The starting design is a 63-residue minibinder that rests its strands and loops against the UPF0310 protein HMPREF0556_10801 of Listeria grayi. Every structure and ranking here comes from a computed prediction of the interface, and none has been measured in a laboratory.

Target sequence: MMTKYWVGVASKNHVELGVDGGFSQLCHGKHAPLVRMKPGDFIFYYAPKVSLEGKESYQRIIALGKIVSEKPYQVSMGEDFHPYRKDVSFYHPEREVPLSELNQLAEWIEVRPRLRYGHFEISKSLFQAIGMLMFPSKKEK

Starting design: ELFIIPYEDDEVKIIPSYDALEYPFARKSKKGNWFLFSNHHGGMLKFKTFEELLEFVRDYFKN

Backbone model:
């Protein structure tokens, strides 16, 4: 099985909940995007805004995780909302990657329209380029 | 200005313009409230009426 590399979209406050809880939830809690990700895959989270209800822009990649579970599970988040999640082992980033730096990557420009879908696959080369921006102390390799 | 299109799981998709970066979704709860979702957020917002939900969405897309 070939490792895949993903971008997920969520507001900053929701990404923070996922990091604290060790989970990924995607596309307003749908099952299918989680099924596409396998243990050992990696996901960056892009946060367009601070929260759903506010208008405060954030526009940066703020988290990196590795998928660690095979089967999605459901949780209850209140009345009639039972989103699916997968377990994720999150890294501690050295820095967040702002959109201005991402926009300097040609491969990012090519996939940027896919942000509207909330979850999409990226190439290994783009993943590595974003990783170097998030972890600049590890560039020696 | 807003187009409302059926979507899976008894949701509707709300489209404000041709090339919006986000398409919110709405679903009526069993108790008659209206939930707003987004592919860009993992939670939901609750409104008592669909009209209140639409007003929020109109303001949201003014961003």
């Amino acid at each position: 099985m070939m490792t895949k590399y993903w971008v997920g979209v969520a507001s900053k406050n929701h990404v923070e909940l996922g990091v604290d809880g060790g989970f990924s939830q995607l596309c307003h809690g749908k099952h299918a995007p989680l099924v596409r990700m396998k243990p050992g895959d990696f996901i960056f989270y892009y946060a367009p805004k601070v929260s759903l209800e506010g208008k405060e822009s954030y526009q940066r990649i703020i988290a990196l995780g590795k998928i660690v579970s095979e089967k999605p599970y459901q949780v209850s988040m209140g009345e009639d909302f039972h989103p699916y999640r997968k377990d994720v082992s999150f890294y501690h980033p050295e820095r967040e990657v702002p959109l201005s730096e991402l926009n300097q990557l040609a491969e990012w420009i090519e996939v940027r329209p896919r942000l509207r879908y909330g979850h999409f696959e990226i190439s290994k080369s783009l993943f590595q380029a974003i990783g170097m921006l998030m972890f600049p102390s590890k560039k020696e390799k | 200005e807003l187009f409302i299109i059926p979507y899976e799981d008894d949701e509707v998709k709300i489209i404000p313009s041709y090339d919006a970066l986000e398409y919110p979704f709405a679903r009526k709860s069993k108790k008659g409230n209206w939930f707003l979702f987004s592919n860009h957020h993992g939670g939901m917002l609750k409104f008592k009426t669909f009209e209140e939900l639409l007003e929020f969405v109109r303001d949201y897309f003014k961003n």

The binder's loop from N39 to G42 sits centrally, with H40 lying against target V9 and P48, and H41 against target S11 and L52. To one side, binder F25 and F37 cover target H28, F35 meets target E79 and D80, and binder D9 and E11 form salt bridges with target K30. To the other, the binder's helix reaches target K49, E53 and K55. Each trial changes the reference, meaning the best design so far, and is compared with it.

Trial 1 combines H41D and M44K, and ranks worse. In the reference, binder H41 hydrogen-bonds to target S11, while M44 lies against target F81. Both neighboring sites become charged, and the variant has no reliable pose, so the effects cannot be separated.

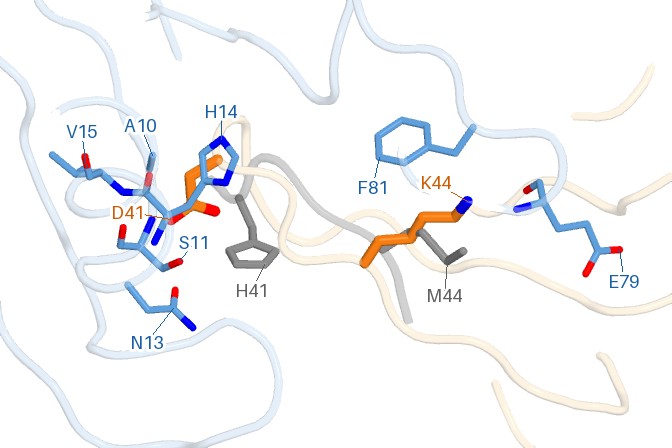
H41D and M44K laid onto the earlier pose near target S11, H14, E79 and F81, with old side chains in gray, new ones in orange and target residues in blue. Throughout, dashed lines are the polar contacts of just the one model drawn; some don't hold up in repeat predictions, and the text doesn't count them.

Trial 2, D19E with Y23L, also ranks worse. Both original loop residues only graze target R116. The changes lengthen an acid and remove an aromatic ring, but the variant's placement is too uncertain to show which matters.

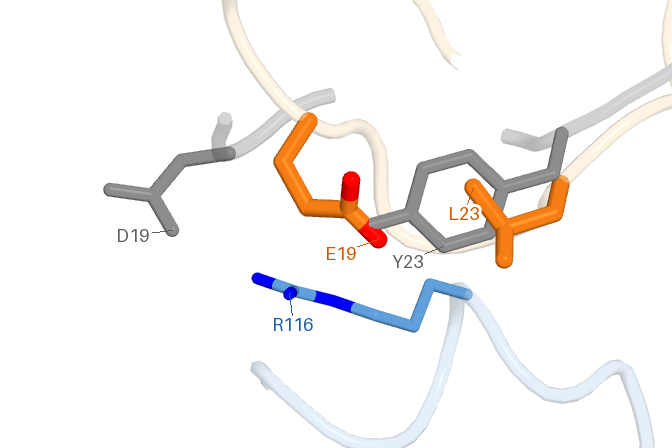
D19E and Y23L laid onto the earlier pose beside target R116.

In trial 3, Y18P ranks below the reference. Binder Y18 has no consistent contact with the target, yet replacing it leaves no dependable pose. Proline restricts the backbone, so the cost may lie in the shape of the loop.

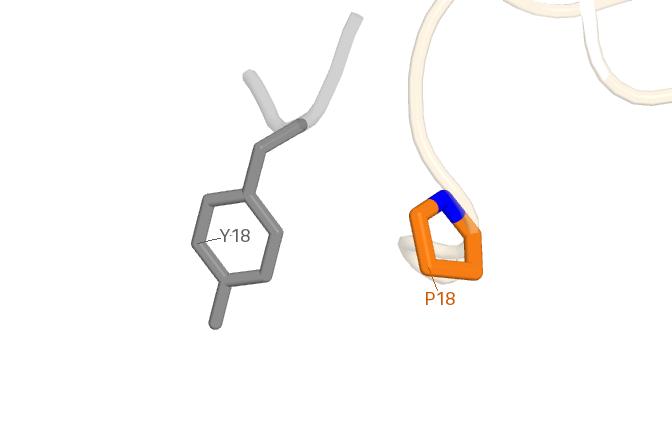
Y18P laid onto the earlier pose, with no target residue near enough to draw.

Trial 4 pairs Y23I with H41D and ranks far better. Binder I23 settles against target R116, which the tyrosine only brushed. D41 makes backbone-to-backbone hydrogen bonds with target V9 and S11, fits against A10, Q25 and L26, and hydrogen-bonds to Q25 and the backbone of H28 and G29. A small acid plausibly suits this site because it can accept bonds from backbone NH groups in a tight space.

The surroundings shift too. The backbones of binder Y18 and A20 now bond to target R116, and binder L21 reaches target P113. Binder N39 gives up target C27 and H28, and binder H40 loses its backbone bond to target S11. Neither change is tested alone, so they share the credit and both enter the reference.

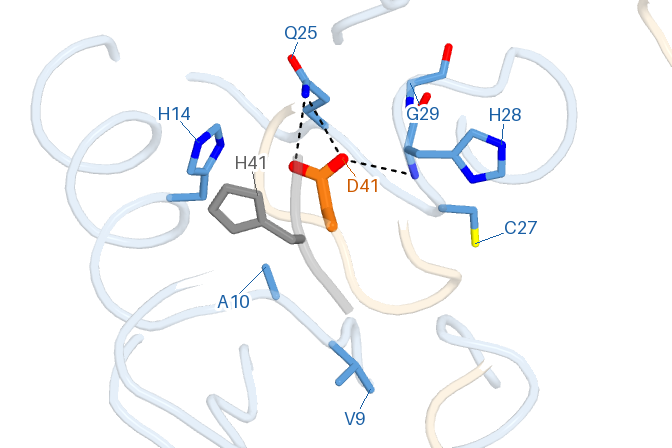
H41D among target V9, A10, H14, Q25, C27, H28 and G29.

With L21Y and F37V, trial 5 ranks far worse. Binder L21 had rested on target P113 and R116, and F37 on target H28 and F81. No trustworthy pose emerges. Tyrosine could crowd the first site and valine could underfill the second, but either explanation is an inference.

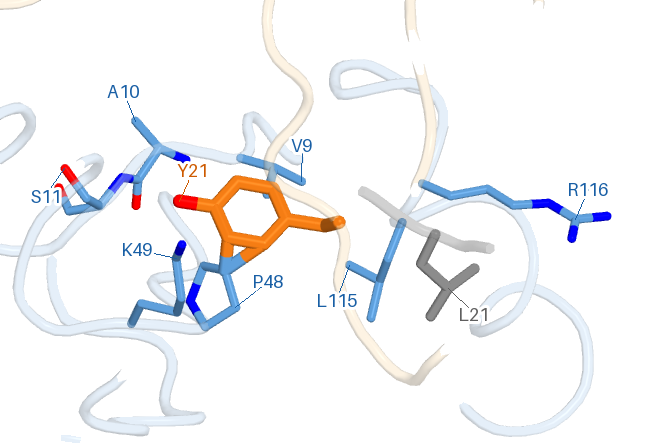
L21Y with target V9, S11, P48, K49, L115 and R116.

D19R ranks worse in trial 6. The aspartate's faint contact with target R116 disappears, as do the bond from binder Y18 to R116 and the contact of binder L21 with target P113. Placing one arginine near another may push this loop away.

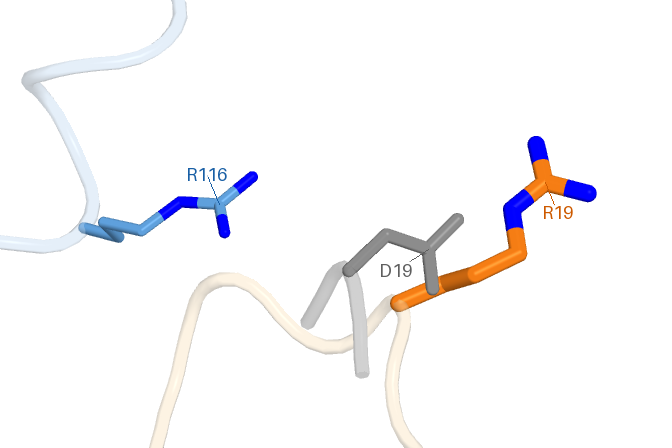
D19R near target R116.

Trial 7 makes L21P and ranks about the same. Proline loses the leucine's contact with target P113 and only skims R116. Binder N39 gains contacts with target Y117 and binder H40 with R116, while H40 leaves target P48 and binder M44 leaves target F81. The gains and losses seem to cancel, and the reference keeps L21.

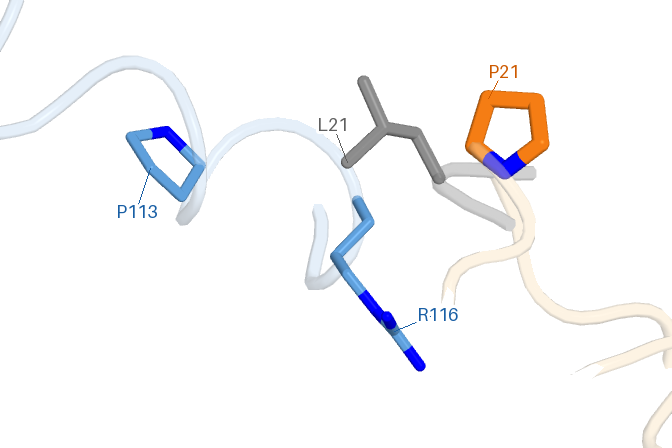
L21P beside target P113 and R116.

In trial 8, N39S ranks better. Serine keeps the asparagine's hydrogen bond to the backbone of target R116 and adds contact with Y117, although binder H40 slips off target P48. The shorter polar side chain probably allows a closer approach while supplying the same bond. S39 is carried forward.

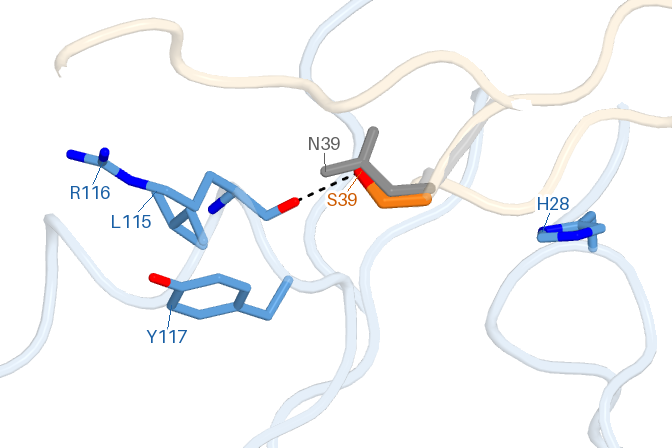
N39S with target H28, L115, R116 and Y117.

Trial 9 introduces F35L, which ranks better. The phenylalanine spanned target E79 and D80, whereas leucine touches only D80, where binder M44 now joins it. Binder K30 loses its contact with D80, and binder K46 its salt bridge to E79. A smaller side chain may sit more easily against this acidic loop, though the contacts do not clearly explain the gain. The reference now includes L35.

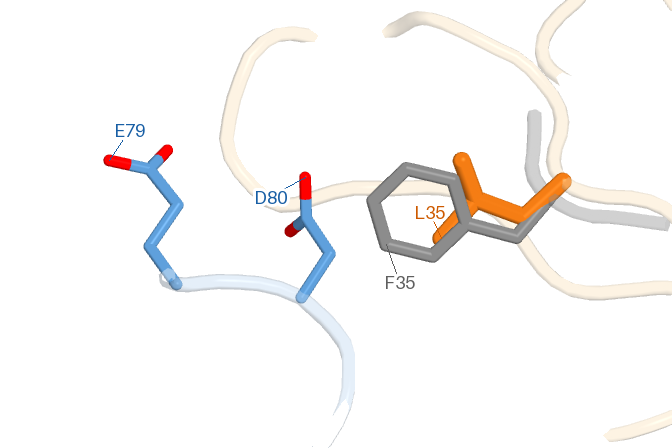
F35L against target E79 and D80.

M44K, alone in trial 10, ranks far worse. Position 44 moves from target D80 to F81, and the lysine finds no salt bridge despite the nearby acids. Binder A20 and L21 also let go of target R116 and P113, respectively. An unpaired charge seems a poor substitute for methionine here, which may also bear on trial 1.

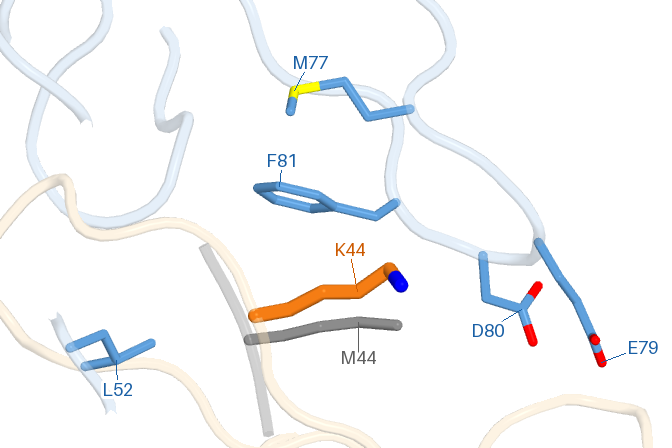
M44K near target L52, M77, E79, D80 and F81.

Trial 11 brings E22D and I23L together, and the pair ranks far worse. Binder E22 lightly touched target K49, L52 and R116, but the shorter aspartate grazes only R116. L23 keeps the isoleucine's contact with target Y117 and adds R116, and binder D41 gains a bond to target H14. However, binder A20 loses R116 and binder L21 loses target P113. Even conservative changes can apparently unseat this loop, though which one does so is unresolved.

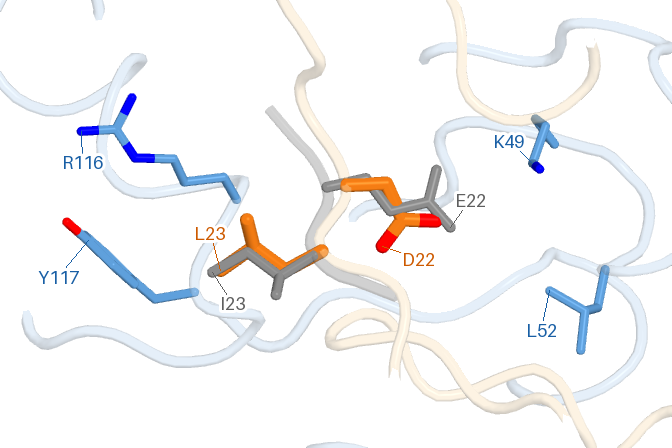
I23L and E22D with target K49, L52, R116 and Y117.

For F25L with D59H, trial 12 returns a far worse ranking. The changes remove the binder's ring lying on target H28 and the acid paired with target K55. Either loss could matter, and the predicted pose is too unsure to distinguish them.

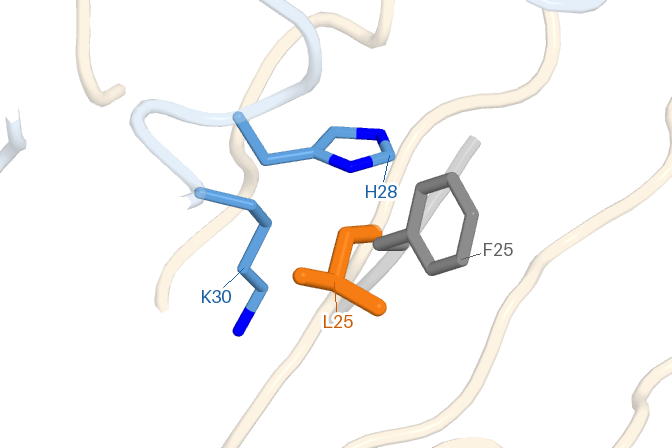
F25L near target H28 and K30.

Trial 13 combines P24F and M44K and ranks far worse. Position 24 has no stable target contact before or after. K44 trades target D80 for G78, E79, F81 and a bond to the backbone of M77, while binder S29 picks up E79 and D80. Meanwhile binder L21 leaves target P113, and the backbones of binder S38 and G43 lose their bonds to target H28 and H14. M44K is costly on its own, so this result says little about P24F.

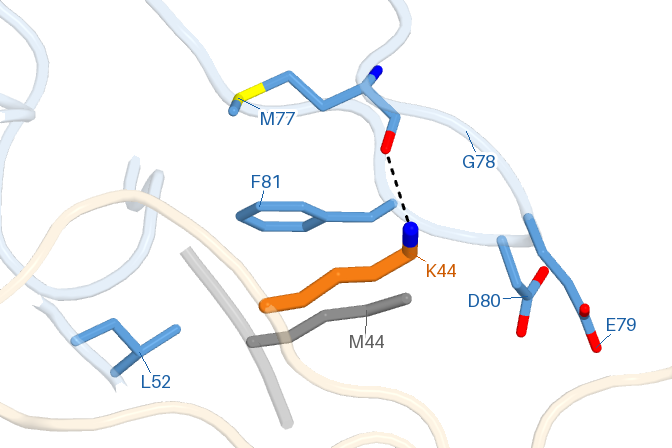
M44K with target L52, M77, G78, E79, D80 and F81.

Y18P returns in trial 14 and ranks far worse. The backbone bond to target R116 survives, and binder K31 and M44 gain contact with target E79 and F81, respectively. These contacts do not account for the drop. As in trial 3, proline may strain the loop, or the tyrosine may support the binder's own fold.

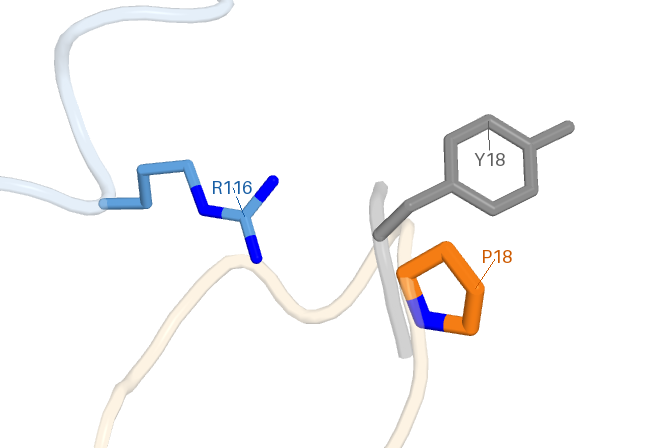
Y18P beside target R116.

In trial 15, E8K plus E22L ranks far worse. Binder E8 lay at the edge of target K30, and E22 close to target K49 and R116. Removing negative charge beside these basic residues is a plausible cause, but the variant has no convincing pose to check.

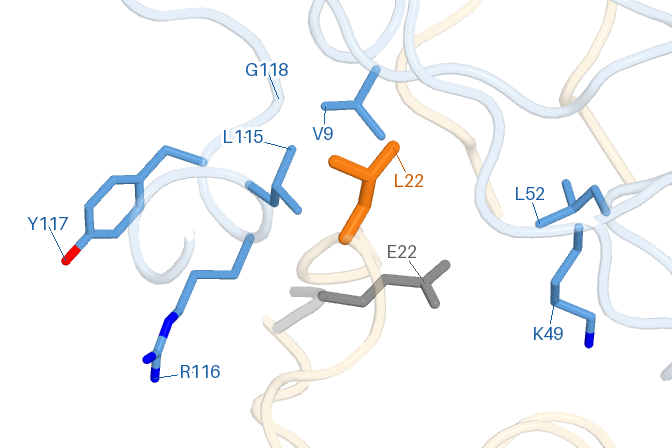
E22L with target V9, K49, L52, L115, R116 and Y117.

Trial 16, I15D with P24F, ranks better. Neither original residue touched the target consistently. Binder D15 now forms a salt bridge with target R116, while F24 just reaches target L52. The backbone of binder S17 also bonds to R116, and binder H40 regains target P48. The charge pair is the more obvious explanation, but it is not isolated, and both changes are kept.

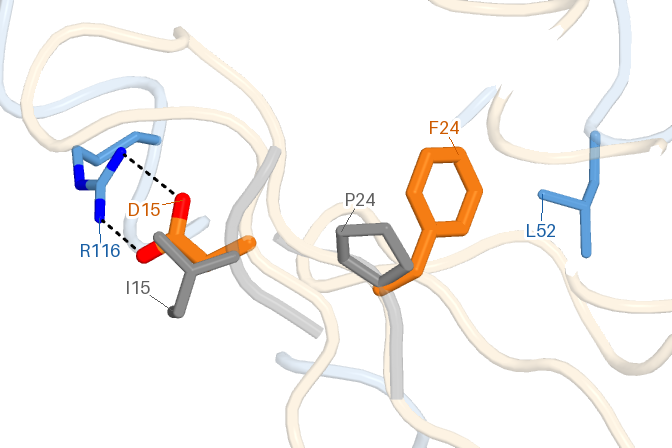
I15D and P24F with target L52 and R116.

D15N and H40Q together rank far worse in trial 17. Neutral N15 loses the salt bridge to target R116. Binder S17 loses R116 too, and binder L21 and I23 lose target P113 and Y117, respectively. Q40 preserves the histidine's contacts with target V9, P48 and L115 and adds a backbone bond to S11, while binder D41 gains contacts with S11 and L52. The pattern points toward the missing charge, without clearing H40Q.

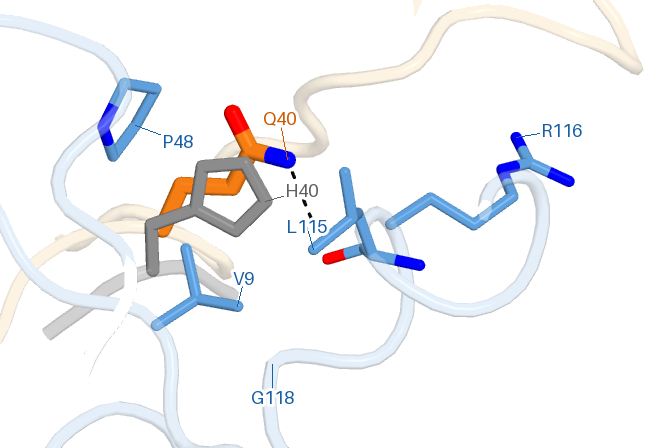
H40Q among target V9, P48, L115, R116 and G118.

Trial 18 makes D59W and ranks level with the reference. Tryptophan lies against target K55 in place of the salt bridge, and binder L21 and D41 gain bonds to the backbone of target R116 and H28, respectively. A ring along the lysine's side chain seems about as acceptable as an opposite charge. D59 stays.

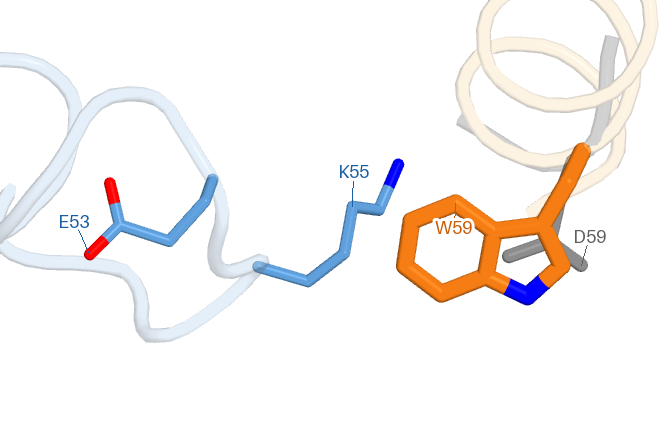
D59W beside target E53 and K55.

The best design overall is the one from trial 16, carrying I15D, Y23I, P24F, F35L, N39S and H41D. It ranks far better than the start, and its interface is predicted with confidence.

Final design: ELFIIPYEDDEVKIDPSYDALEIFFARKSKKGNWLLFSSHDGGMLKFKTFEELLEFVRDYFKN

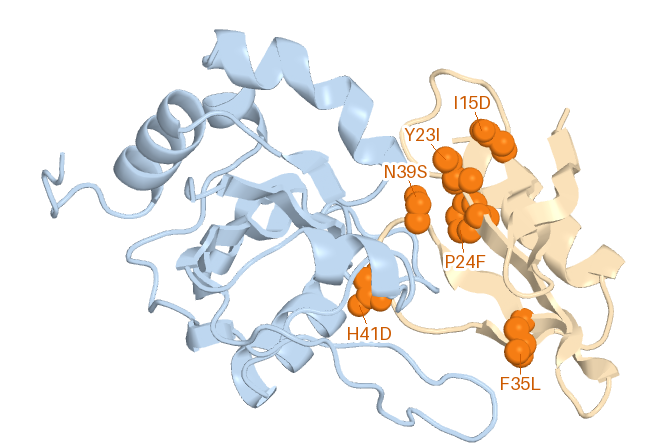
The whole final complex, with the target in pale blue, the binder in pale orange and side chains that differ from the start as orange spheres.

Against this target, the predictions favor a binder that surrounds target R116. In the best design, an acid at binder position 15 pairs with it, the backbone at 17, 18 and 20 bonds to it, and isoleucine at 23 lies against it and target Y117. A small polar residue at 39 reaches its backbone. The other anchor is the site lined by target V9, A10, S11, Q25 and L26, filled by a compact aspartate at binder 41, with histidine at 40 alongside. The support for positions 15, 23 and 41 comes from paired changes, whereas serine at 39 and leucine at 35 each improve the ranking alone.

Around these anchors, the favored design keeps aromatic rings at 25 and 37 over target H28, uncharged side chains at 35 and 44 against target D80, and acids facing target K30 and K49. There is latitude at binder 21, which accepts proline, and at 59, which accepts tryptophan. The predictions most clearly disfavor proline at 18, arginine at 19 and lysine at 44. They also argue against gaining contacts elsewhere at the cost of loosening the loop around target R116 and P113.